# Nanobody design against a Sodalis GlcG/HbpS family protein

The target is a GlcG/HbpS family heme-binding protein from Sodalis, and the sequence used may be one domain of it.

Target sequence: MWDKNASPIARYTLNDKAAIHMVADIIEAISADPATSGLAAAIVGAGGELVAFGAHHSCPPLPRLLAQRKAYTALMLRRSTRIVQEDVRSGSLDMSVLNDPRLLPMPGGEPVFINGTVVGAIGISGLTAEKDIELAHYWAAQFS

The site is mostly helical. One stretch carries H21, M22, D25, I26, E28 and A29, and another carries K131, E134, L135, Y138, W139 and Q142, so charged and polar groups sit beside a hydrophobic patch.

Starting nanobody: EVQLVESGGGLVQAGGSLRLSCVASGISISRKVFAWYRQPPGNERDWVATIGRHTIFYADSVKGRFTVSRDNAKNTLYLQMNSLEPEDTATYYCWDLNRGIWGQGTLVTVSS

Co-folded model of the target and the binder:
Amino acid sequence: MWDKNASPIARYTLNDKAAIHMVADIIEAISADPATSGLAAAIVGAGGELVAFGAHHSCPPLPRLLAQRKAYTALMLRRSTRIVQEDVRSGSLDMSVLNDPRLLPMPGGEPVFINGTVVGAIGISGLTAEKDIELAHYWAAQFS
Amino acid sequence: EVQLVESGGGLVQAGGSLRLSCVASGISISRKVFAWYRQPPGNERDWVATIGRHTIFYADSVKGRFTVSRDNAKNTLYLQMNSLEPEDTATYYCWDLNRGIWGQGTLVTVSS
């Protein structure tokens, strides 16, 4: 018989206020040049739920969706989505058996670790792949 | 032309304090994201702190000892370093996130 009085187990996740402030700073830090400022940033918590989202007004619709999927993927697979892409290309990871349409093997997603535990992830989209990777890595590292 | 110029480095005994300055020209520091990095002798650059409009972050090794701030009127970023340890010996750089611009650096030496 299951014990109805059992206490729930606490799990660590990202601080929601800190995540919202970080997205605000990501968007505010972008230059005024539309060619270099049309990005979206998404942060997910430990359960893959969206915690914070923002996009520069010049960001097209698709990158707004991709940033969220990059963050989700980095969280769920516990690794940079650049590495996820490499694993898919090499055949060491088969995305079809995971059967999750939100997963996206596209660079620009980075997990956030605190004391070795993944607590969330960041996704950046809308710039070049190299810039998306650089920004996602930079900002994810700020939580550690 | 955008420039960042660090100053305030020097020789200090362990337990001492220093305040580093980073004066920006050609760009306003208001509403921008800047960081402090340090490069210990013979090692790679390590992140120290980040300051944005809404957030401030510190590396674990400096939390509670270092404070980053900005003075918009002087277009200057500061790094207040307290309780210095020999492991803090490094060349310190300020860095502009968006433009990828580094300052020239200022040397801090902490003697035991």

Numbering is sequential along each chain and follows no antibody scheme. Structures and outcomes are all computed, with each mutation's effect inferred from predicted complexes and nothing measured. Mutations are always in the binder, and each design is made from the running best and compared with it.

## Design 1: T55S

T55, in CDR2, hydrogen-bonds to target D25 through both backbone and side chain, and rests against H21. With serine here the design scores above the starting nanobody and becomes the running best. S55 keeps both bonds and gives up the H21 contact, suggesting that the hydroxyl is useful and the methyl group dispensable.

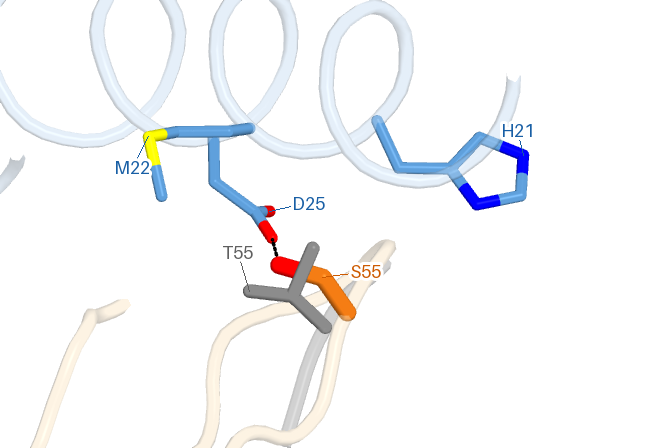
T55S beside target H21, M22 and D25, with the old side chain gray, the new one orange and target residues blue. Only one of the repeated predictions is pictured each time, with dashes for its possible hydrogen bonds; a bond that most other predictions lack is treated as absent in the text.

## Design 2: F57V

The ring of CDR2 residue F57 lies against target M22 and Q142. The valine variant scores far below the running best, and its placement on the target is uncertain. Valine is probably too short to span the two helical stretches as the ring does.

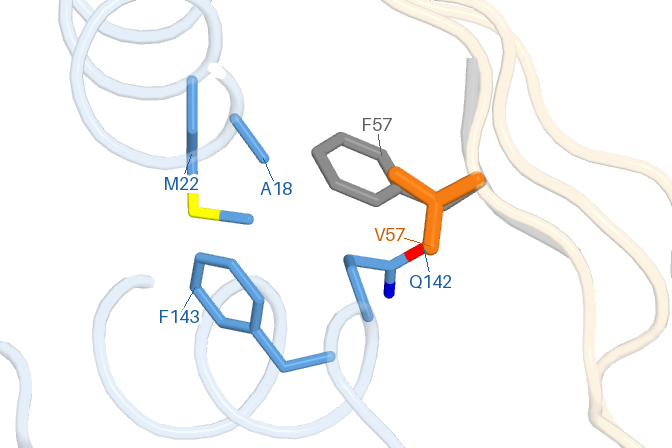
F57V laid onto the earlier design's pose, with target A18, M22, Q142 and F143.

## Design 3: K32W, T50L and S55V

K32 in CDR1 touches target A32. In CDR2, T50 hydrogen-bonds to target Y138 and Q142, and S55 to D25. Together, the three mutations score far below the running best and yield no reliable complex. Removing two bonding hydroxyls is a plausible cause, but the bulky tryptophan could also be responsible.

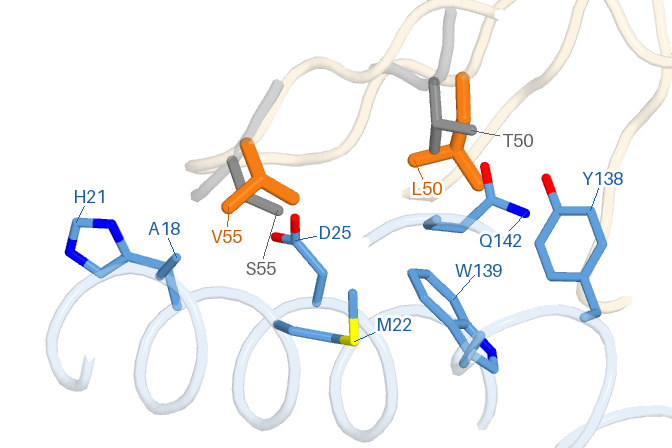
S55V and T50L with target A18, H21, M22, D25, Y138, W139 and Q142.

## Design 4: N98Y

N98, in CDR3, contacts target A29 and hydrogen-bonds to its backbone. Tyrosine scores above the running best and is carried forward. Y98 still touches A29, adds L135, and bonds to the backbone of target I26 instead. A ring with a polar tip likely suits this spot because it covers hydrophobic surface while reaching a backbone partner.

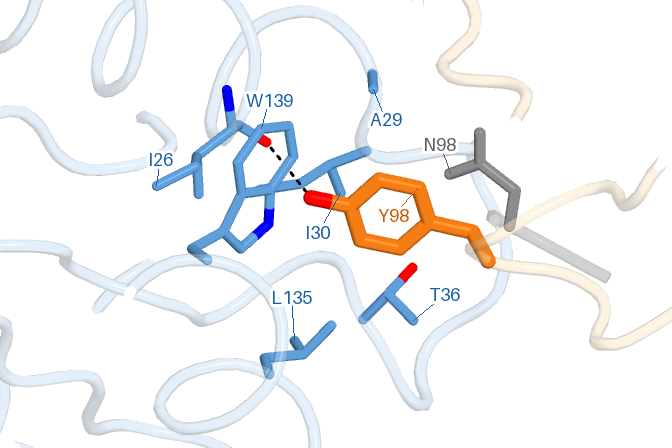
N98Y among target I26, A29, I30, T36, L135 and W139.

## Design 5: R31K and Y98F

R31 in CDR1 forms a salt bridge with target E28, while Y98 has its bond to the I26 backbone. The pair of mutations scores below the running best and is dropped. K31 only grazes E28 and A29. F98 sits among target I26, A29, I30 and L135 but has no hydroxyl to bond with. Either lost polar contact could account for the decline.

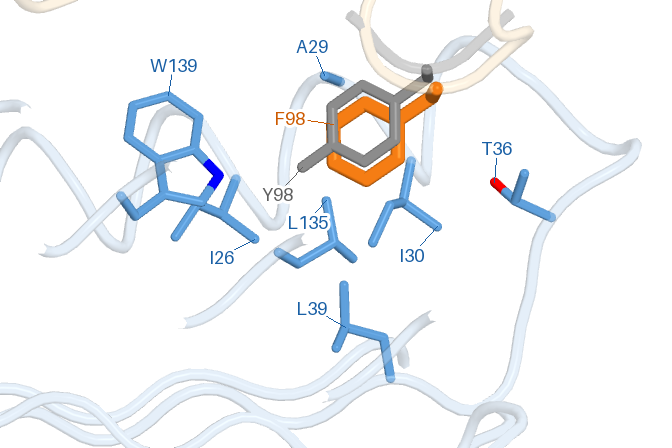
Y98F among target I26, A29, I30, T36, L39, L135 and W139.

## Design 6: R31Y, F57S and L97I

R31 pairs with target E28, F57 meets M22 and Q142, and L97 in CDR3 leans on Y138 and W139. This design lands far below the running best, with no dependable binding arrangement predicted. Shrinking F57 may be enough to explain it, as in design 2, though the other mutations may contribute.

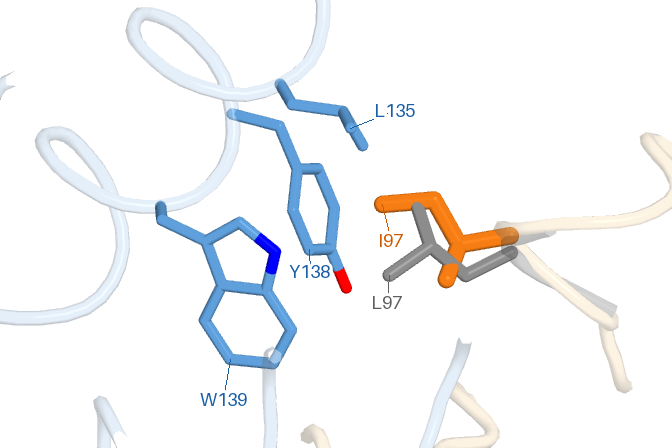
L97I beside target L135, Y138 and W139.

## Design 7: V33L

V33, in CDR1, nestles against target A29 and W139. Leucine scores far below the running best and leaves the docking unresolved. It adds only one carbon, so the space here appears closely matched to valine's size and shape.

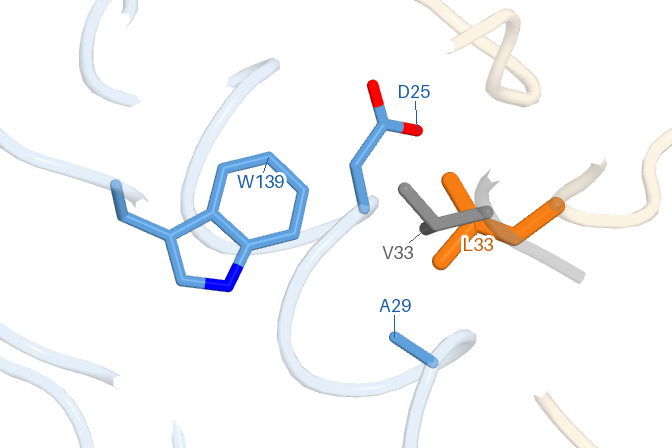
V33L beside target D25, A29 and W139.

## Design 8: R31G and G100E

R31 holds its salt bridge to target E28, while G100 in CDR3 has no consistent contact. The result scores above the running best, and both mutations are kept. G31 just brushes E28 and A29, and E100 forms a salt bridge with target K131 despite lying near the like-charged E134.

The new charge pair may drive the gain, but neither mutation is tested alone. The R31 bridge seems expendable, which points tentatively to the lost tyrosine hydroxyl in design 5.

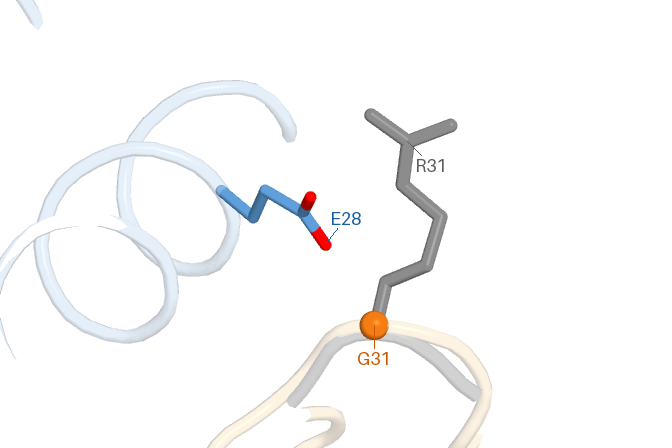
R31G beside target E28.

## Design 9: R53K

R53, in CDR2, makes a salt bridge with target E28 and a backbone hydrogen bond to D25. Lysine scores about level with the running best, so arginine stays. K53 preserves both interactions, suggesting that either positive side chain serves.

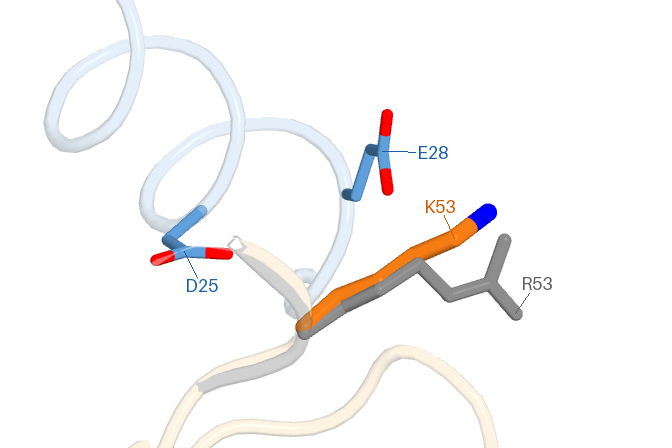
R53K with target D25 and E28.

## Design 10: L97V

In the running best, L97 touches target L135, Y138 and W139. Shortening it to valine gives a design that scores below the running best. V97 reaches only Y138, so leucine's length is probably needed to cover this hydrophobic patch.

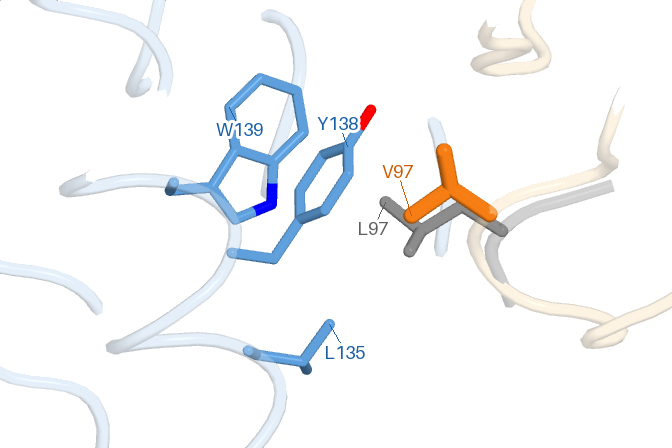
L97V beside target L135, Y138 and W139.

## Design 11: V33F

V33 now contacts target D25 as well as A29 and W139. Phenylalanine falls far below the running best, and the prediction cannot place the binder with confidence. Both larger residues tried here fare badly, which fits a space with little spare room.

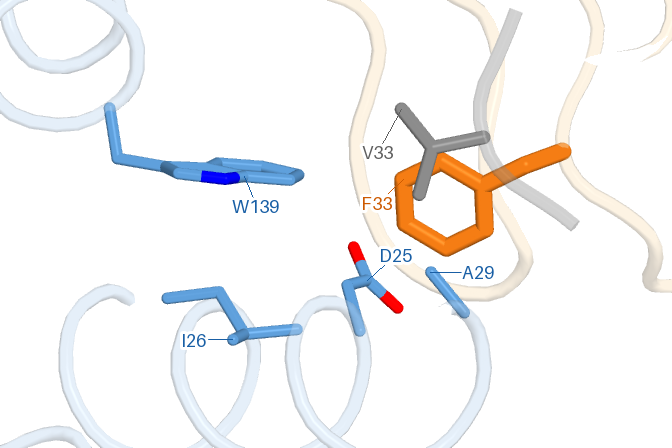
V33F with target D25, I26, A29 and W139.

## Design 12: H54R

H54, in CDR2, lies over target H21, A24 and D25, hydrogen-bonding to E28 and, through its backbone, to D25. The arginine design scores far below the running best and has no trustworthy pose. Nearby acids might be expected to welcome a positive charge, so the contacts do not explain the result. Arginine's length, or its charge next to binder R53, may be unsuitable.

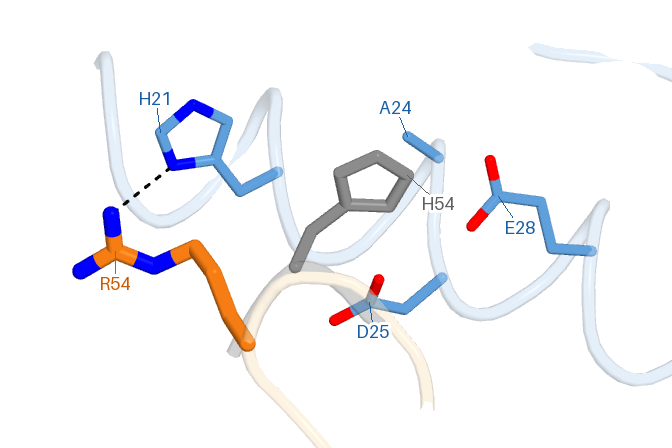
H54R with target H21, A24, D25 and E28.

## Design 13: T50I, F57V and L97Q

T50 bonds to target Y138 and Q142 and touches W139, F57 meets M22 and Q142, and L97 covers L135, Y138 and W139. The combination scores far below the running best, without a credible modelled complex. F57V does this alone in design 2, so little can be concluded about losing the T50 hydroxyl or making position 97 polar.

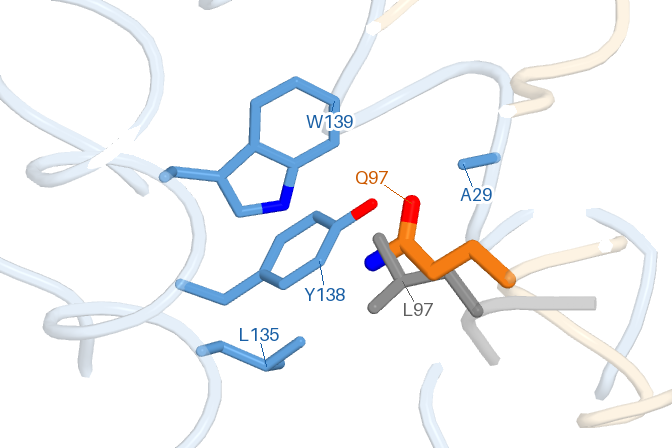
L97Q with target A29, L135, Y138 and W139.

## Design 14: S28T, S55T and Y98A

Binder S28 in CDR1 makes no lasting contact, S55 bonds to target D25, and Y98 here lies against A29, I30 and L135. Far below the running best is where this design scores. T28 stays out of contact, T55 regains H21 while keeping its bonds, and A98 hardly reaches A29. Binder T50 also loses target W139, and L97 loses L135. Removing the ring is the likeliest cause, although reversing the favorable T55S may add to it.

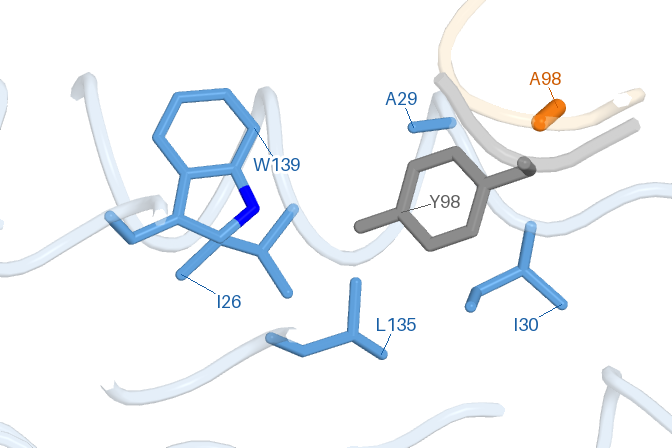
Y98A among target I26, A29, I30, L135 and W139.

## Design 15: G52A, R53K and H54L

In CDR2, G52 skims target D25, R53 pairs with E28, and H54 covers H21, A24 and D25 while bonding to E28. The three mutations score above the running best and are all kept.

A52 settles against D25, and K53 retains the salt bridge. L54 keeps H21, D25 and its backbone bond but gives up A24 and E28. Elsewhere, binder T50 loses target W139 and Y98 loses I30. Since R53K alone is neutral, a closer fit from A52, L54 or both is the likely benefit.

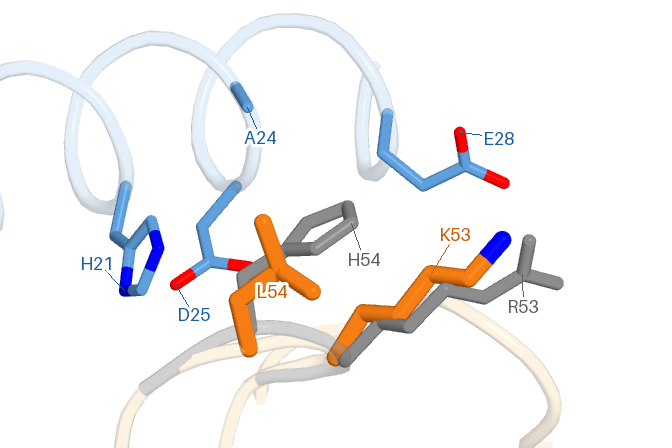
H54L and R53K with target H21, A24, D25 and E28.

## The final design

Design 15 is the best overall, scoring far above the start with a confidently predicted interface. It carries R31G, G52A, R53K, H54L, T55S, N98Y and G100E.

Final nanobody: EVQLVESGGGLVQAGGSLRLSCVASGISISGKVFAWYRQPPGNERDWVATIAKLSIFYADSVKGRFTVSRDNAKNTLYLQMNSLEPEDTATYYCWDLYREIWGQGTLVTVSS

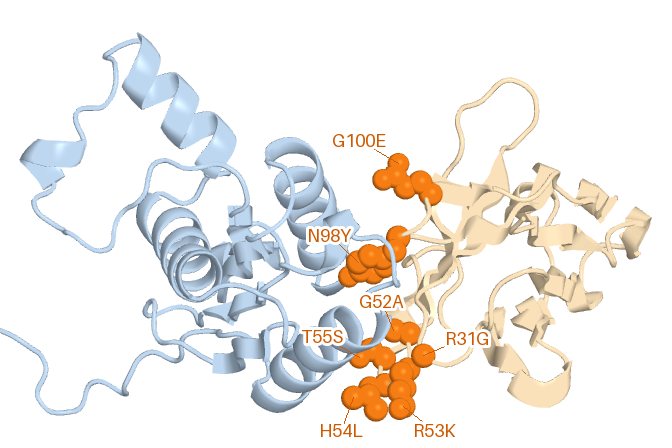
The final complex, with the target pale blue, the binder pale orange and side chains that differ from the start as orange spheres.

## What the target wants from a binder

The predictions favor a CDR2 that wraps target D25, with backbone hydrogen bonds from binder positions 53 to 55 and a small hydroxyl side chain at 55. Arginine or lysine at 53 pairs with target E28. Alanine at 52 and leucine at 54 are supported only in combination, as are glycine at 31 and the glutamate at 100 that reaches target K131.

On the hydrophobic surface, they favor binder V33 against target A29 and W139, F57 across M22 and Q142, L97 over L135, Y138 and W139, and Y98 between A29 and L135. Binder T50 bonds to target Y138 and Q142, and is replaced only alongside other mutations. Binder W47 and W95 touch Q142 and Y138 respectively but are untested.

The predictions argue against enlarging V33, shrinking F57 or L97, placing arginine at 54 and, less certainly, removing the ring or hydroxyl of Y98.